Interviewer: The target is a DUF2732 family protein: MQEQNTAQQGMYSAHLAQAVSEAQRDTATRLSSQFDGLIAHISKSELNRTEIIELLGQESEKLHNSIFGRAG

The starting minibinder is: DEEERKEDRALIELLSSKFKQLVEAVKEKLKGEEDTEGHRNKLMASAKLMAQLFGVVGAQEGEEEVAREEIKSMKDAVETV

This is the structural model for those sequences.
Amino acid sequence: MQEQNTAQQGMYSAHLAQAVSEAQRDTATRLSSQFDGLIAHISKSELNRTEIIELLGQESEKLHNSIFGRAG
Amino acid sequence: DEEERKEDRALIELLSSKFKQLVEAVKEKLKGEEDTEGHRNKLMASAKLMAQLFGVVGAQEGEEEVAREEIKSMKDAVETV
Repeated sequence: MQEQNTAQQGMYSAHLAQAVSEAQRDTATRLSSQFDGLIAHISKSELNRTEIIELLGQESEKLHNSIFGRAG
Repeated sequence: DEEERKEDRALIELLSSKFKQLVEAVKEKLKGEEDTEGHRNKLMASAKLMAQLFGVVGAQEGEEEVAREEIKSMKDAVETV
């Protein structure tokens, strides 16, 4: 049950290339909006250290889906 | 053609700039804190995803040098957390 970081990296690269070739501008727009919202949330909310870690983890997953979201 | 390449290059630079703004927002909230490894690790994970995107975009648009520069810049910024 070895973690296949290399296999995961290869799969991410293939999906990323496909997403980029299909929707580069749409992907960039979604990522830009995602960052704007996250920056505003962190800056204006009274989040503690643990809440910020959880938020960054959630947004990392959202970022993954934005980049690979059409891979299915 | 040249205008399209400038727009795609600008997208790499724009996203890198916004990611660095995110890093700064986190640093501001953590100002004065000593234990920031968890936050830095989460930001580094995001930086690595952005690096994959920038690598592909840079290769497709002939902007590999810009992509490499912005990838390094983002990772360097995360290391300051």

All structures and binding effects discussed here are computed, not measured. What happens with L11→E and L22→V in the binder?

Designer: Predicted affinity falls, so the starting design remains the current lead. In its first helix, L11 rests on target A28, and L22 meets target F35, L38 and I39. A charge and a shorter side chain may suit these nonpolar spots poorly, but the mutant cannot be placed reliably, and neither edit can be blamed alone.

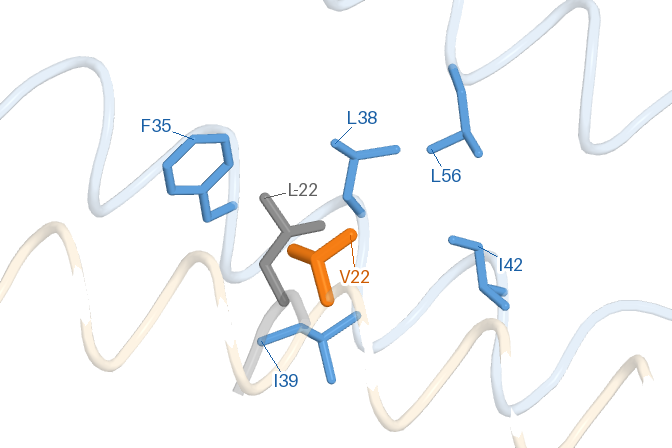
L22→V near target F35, L38, I39, I42 and L56, with the old side chain gray, the new one orange and target residues blue. These views use one predicted model apiece and draw its polar contacts as dashes; some don't hold up in repeat predictions, and the text doesn't count them.

Interviewer: What about V57→M, in the second helix?

Designer: Predicted affinity rises sharply, and this mutant becomes the current lead. Valine touches target V20, whereas methionine reaches target A28. Its longer, flexible side chain probably fits this stretch of helix better.

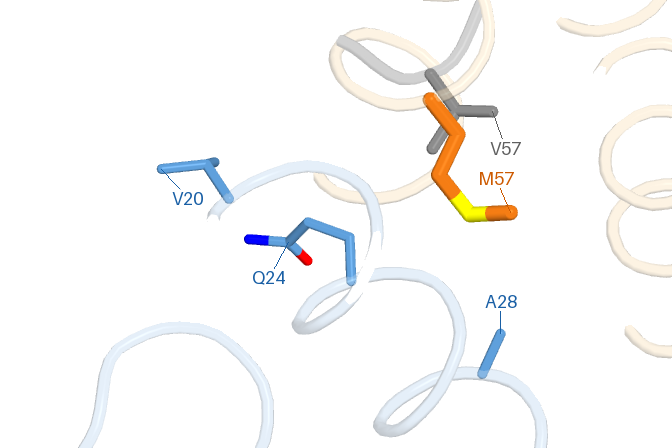
V57→M beside target V20, Q24 and A28.

Interviewer: And E4→L, early in the first helix?

Designer: Predicted affinity holds steady, and the edit is not kept. Glutamate forms a salt bridge with target R25, while leucine only grazes target Q18 and R25. That bridge seems to add little.

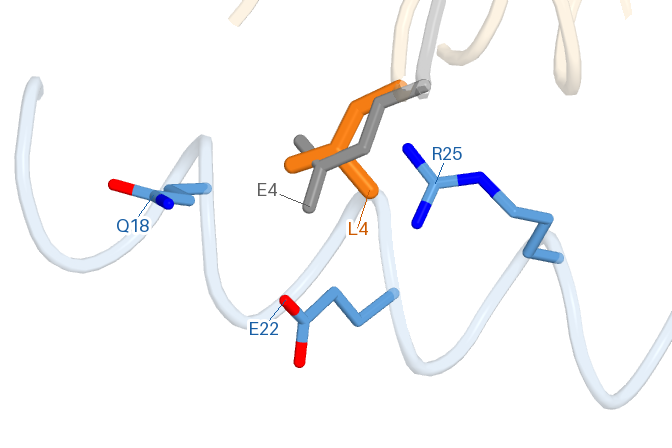
E4→L beside target Q18, E22 and R25.

Interviewer: How do D1→S and H39→A fare together?

Designer: Predicted affinity rises, and both join the current lead. Position 1 makes no lasting contact either way. In the second helix, H39 hydrogen-bonds to the backbone of target R49 and touches target I52 and I53; alanine just brushes target I53 and L56. Binder L30 gains contact with target I52, so less bulk may let neighbors settle, though the edits' effects are not separated.

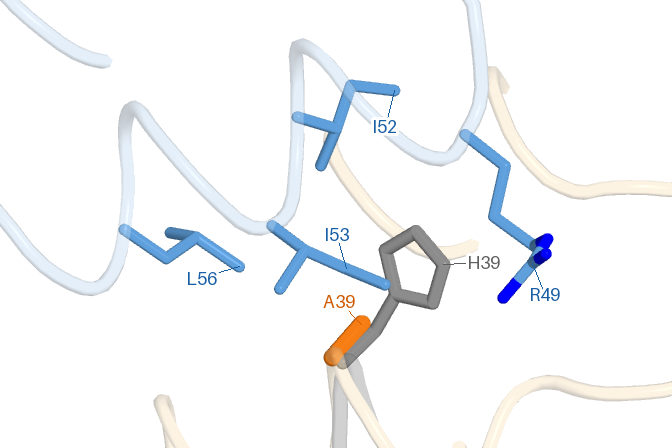
H39→A beside target R49, I52, I53 and L56.

Interviewer: What follows from R5→E with M57→V?

Designer: A fall in predicted affinity, so neither stays. Position 5 has no stable contact before or after. Valine at 57 touches target Q24 but loses methionine's light contact with target A28. Given the earlier single edit there, losing methionine is the likelier cause.

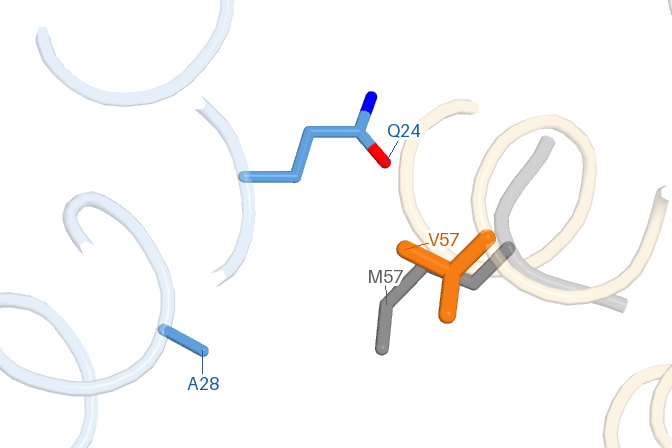
M57→V beside target Q24 and A28.

Interviewer: Take A39→Y, L43→M and Q52→M, all in the second helix.

Designer: Predicted affinity falls, and the current lead stands. The methionines retain their predecessors' contacts with target L56 and F68. Tyrosine spreads across target R49, I52, I53 and L56, while binder L30 loses target R49 and I52. Crowding by the ring is plausible, but any of the three could contribute.

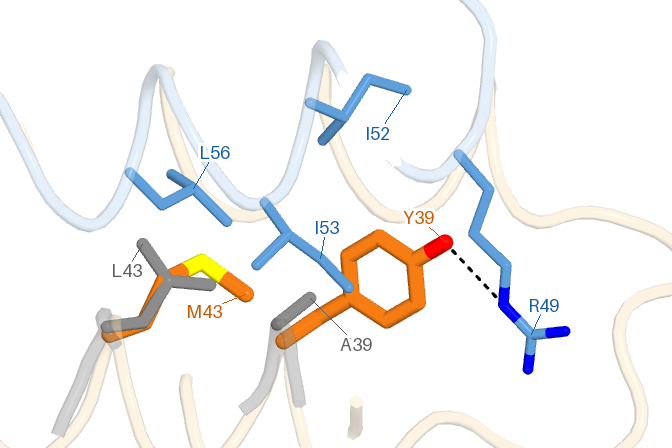
A39→Y and L43→M beside target R49, I52, I53 and L56.

Interviewer: What does D8→V do?

Designer: It leaves predicted affinity about level and is set aside. This first-helix position still touches target R25 but loses its salt bridge, again suggesting that charge pairing there matters little.

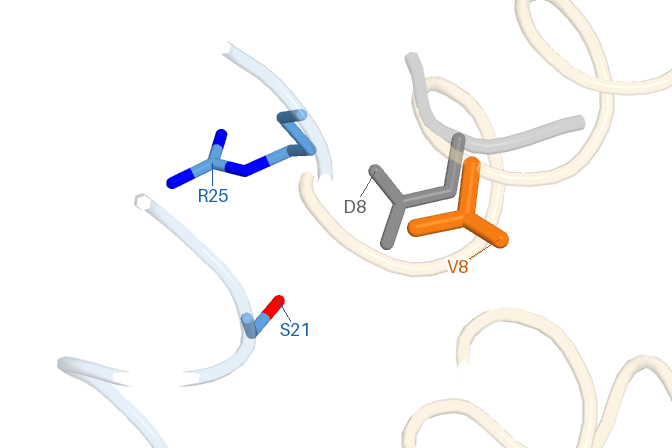
D8→V beside target S21 and R25.

Interviewer: And Q60→E, in the second helix?

Designer: Predicted affinity hardly moves, so glutamine stays. It skims target V20 and S21, while glutamate hydrogen-bonds to S21. The new bond may only repay the cost of displacing water.

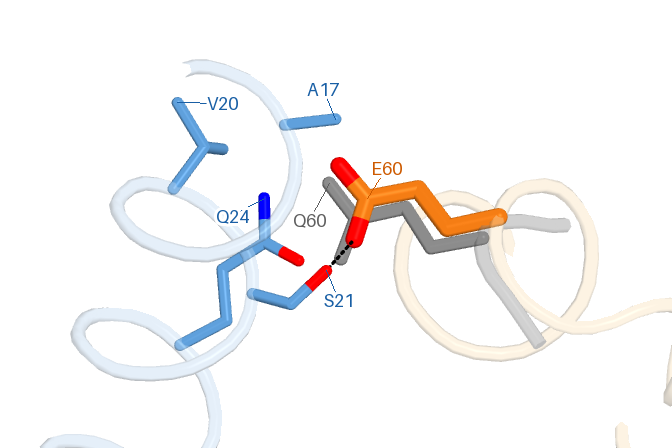
Q60→E beside target A17, V20, S21 and Q24.

Interviewer: How about L11→F with L22→I?

Designer: Predicted affinity is essentially unchanged, and both leucines remain. Phenylalanine keeps the contacts with target R25 and A28, and isoleucine those with target F35, L38 and I39. Both sites appear to accept other sizable hydrophobic residues, at least in combination.

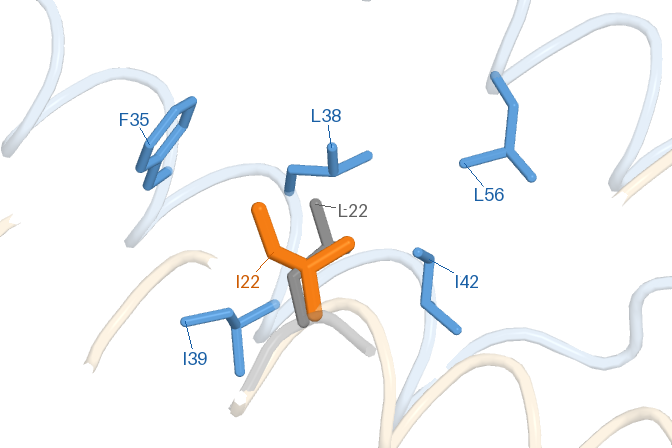
L22→I beside target F35, L38, I39, I42 and L56.

Interviewer: What happens with K18→Y, midway along the first helix?

Designer: Predicted affinity falls steeply, so lysine stays. It lies against target F35, hydrogen-bonds to target S32 and forms a salt bridge with target D36. Tyrosine touches all three but makes neither polar interaction, which probably explains the loss.

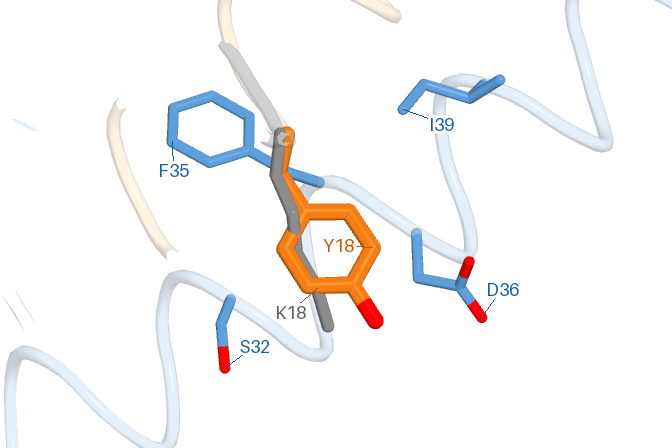
K18→Y beside target S32, F35, D36 and I39.

Interviewer: And K18→L?

Designer: Again predicted affinity falls a long way, and the edit is dropped. Leucine touches target S32 and F35 but lacks the hydrogen bond and any contact with target D36. Nonpolar bulk apparently cannot replace lysine's charged tip.

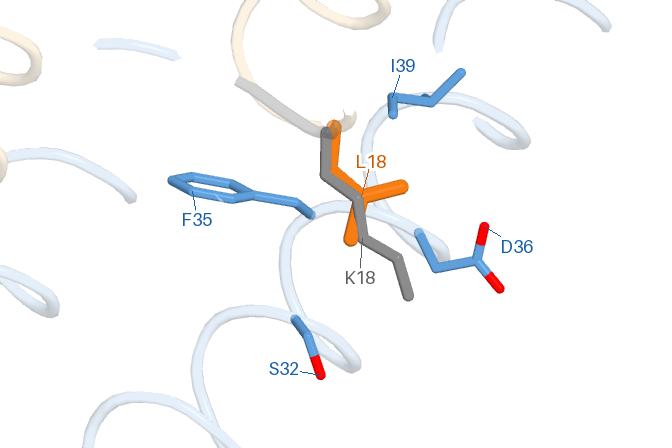
K18→L beside target S32, F35, D36 and I39.

Interviewer: What about K42→A, in the second helix?

Designer: Predicted affinity falls, leaving the current lead in place. Lysine stretches over target I53, L56 and G57, whereas alanine reaches only L56. This lysine has no salt bridge to the target, so its long hydrocarbon stem is probably what helps.

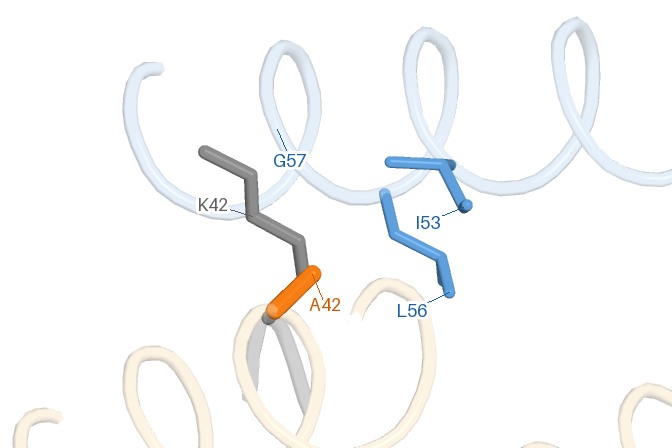
K42→A beside target I53, L56 and G57.

Interviewer: Suppose E4→L, G38→P and E61→S come together.

Designer: Predicted affinity rises, and all three enter the current lead. In the second helix, proline sits against target I53, which glycine scarcely reaches. Serine gives up glutamate's bonds to target S21 and R25, and leucine loses a hydrogen bond to target Q18. The backbone of binder D35 regains a hydrogen bond to target R49. Proline may add contact and steady the helix's beginning, but the credit is uncertain: only E4→L appears alone, with no clear effect on an earlier lead.

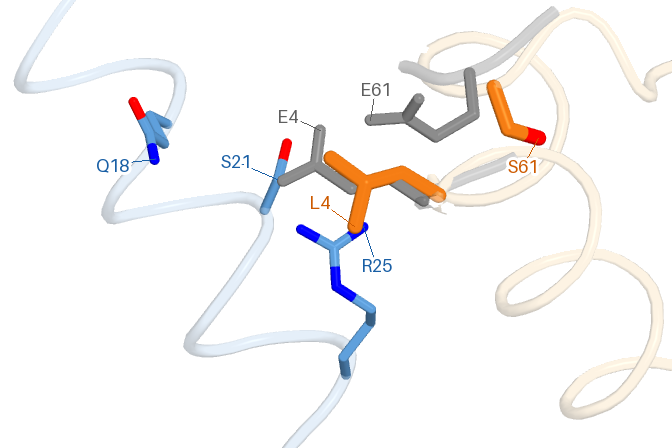
E4→L and E61→S beside target Q18, S21 and R25.

Interviewer: What comes of E7→M with D8→I?

Designer: No real change in predicted affinity, so neither is adopted. Both first-helix positions leave target R25, methionine for target S21 and isoleucine for target Q24. These new contacts may offset the lost salt bridge and binder M57's lost contact with target A28.

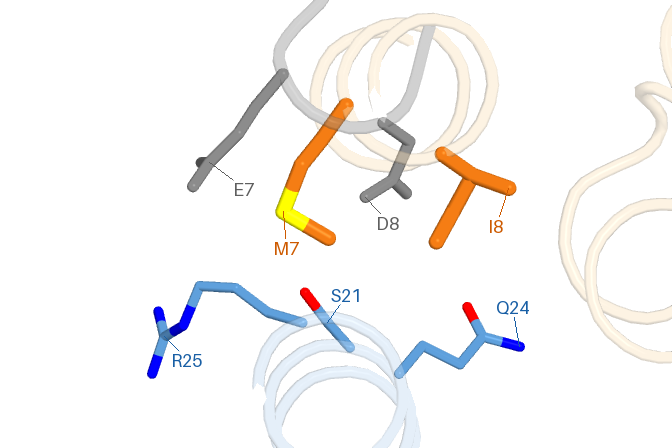
D8→I and E7→M beside target S21, Q24 and R25.

Interviewer: And D8→W, L14→H and P38→Q?

Designer: Predicted affinity stays about the same, and the current lead is retained. Tryptophan trades target R25 for S21 and Q24, and glutamine keeps proline's contact with target I53. Histidine hydrogen-bonds to target S32, which leucine only brushes, but binder K18 loses its own bond there, so the exchanges may cancel.

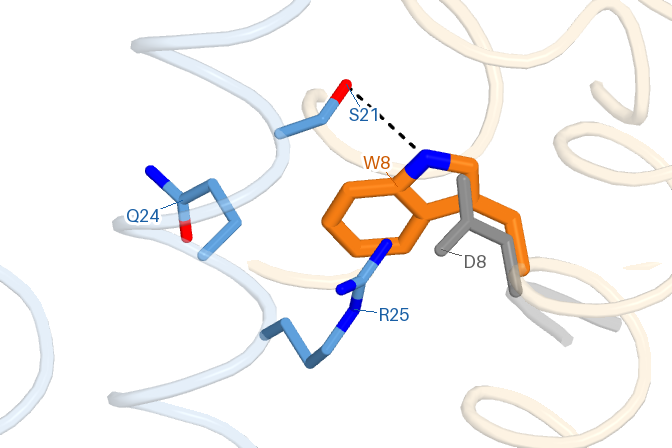
D8→W beside target S21, Q24 and R25.

Interviewer: How does L53→R fare, in the second helix?

Designer: Predicted affinity falls, and leucine stays. It nestles against target I67, while arginine turns to target T27, and binder K18 loses hold of target S32. Putting a charge in place of a hydrophobic contact is the likely cost.

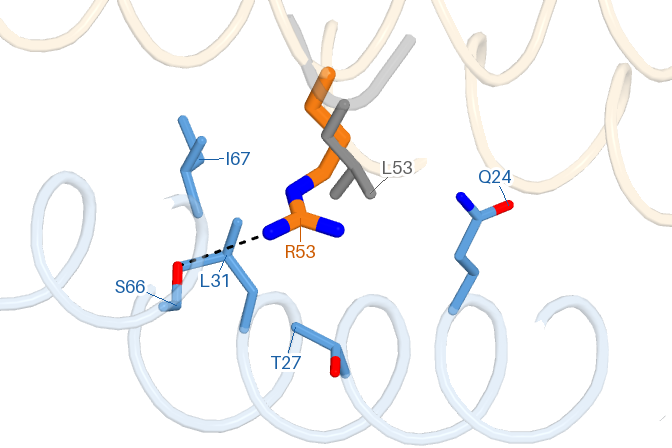
L53→R beside target Q24, T27, L31, S66 and I67.

Interviewer: What about L14→F, K18→I and A39→L?

Designer: There is a large fall in predicted affinity, and none is kept. Phenylalanine makes fuller contact with target S32, and leucine with target I52 and I53, but isoleucine loses lysine's bonds to target S32 and D36. The single edits at 18 point to that loss as the main cause, though the others may contribute.

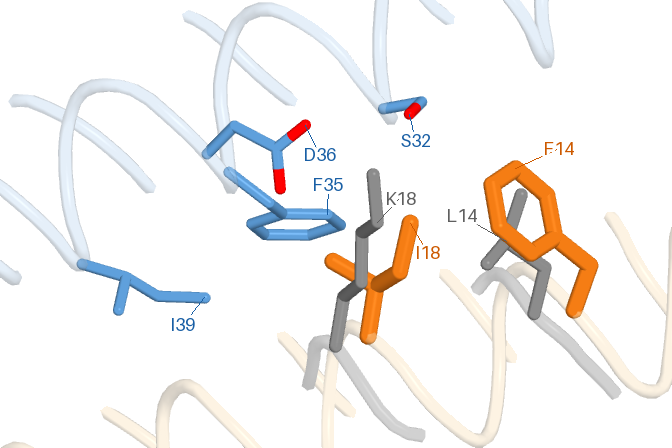
K18→I and L14→F beside target S32, F35, D36 and I39.

Interviewer: Which design ranks highest overall?

Designer: The mutant carrying D1→S, E4→L, G38→P, H39→A, V57→M and E61→S, with predicted affinity far above the start: SEELRKEDRALIELLSSKFKQLVEAVKEKLKGEEDTEPARNKLMASAKLMAQLFGVMGAQSGEEEVAREEIKSMKDAVETV

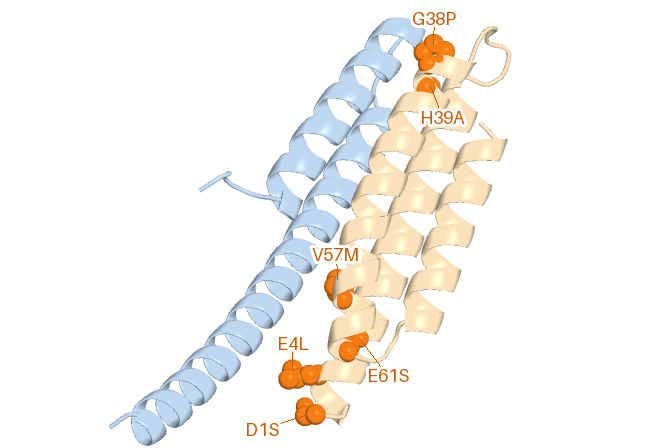
The final complex, with the target pale blue, the binder pale orange and side chains that differ from the start as orange spheres.

Interviewer: What does this target want from a binder?

Designer: The predictions most strongly favor lysine at binder 18, pairing with target S32 and D36, and methionine at 57, reaching target A28. They also favor a long side chain at 42 over target I53 and L56, leucine at 53 against target I67, and probably sizable hydrophobic residues at 11 and 22. Proline at 38 and alanine at 39 are supported only in combination with other edits.

They argue against uncharged replacements at 18, shortening 42 or 57, arginine at 53 and, less certainly, bulk at 39. Salt bridges to target R25 appear dispensable, and an added hydrogen bond does not by itself raise predicted affinity.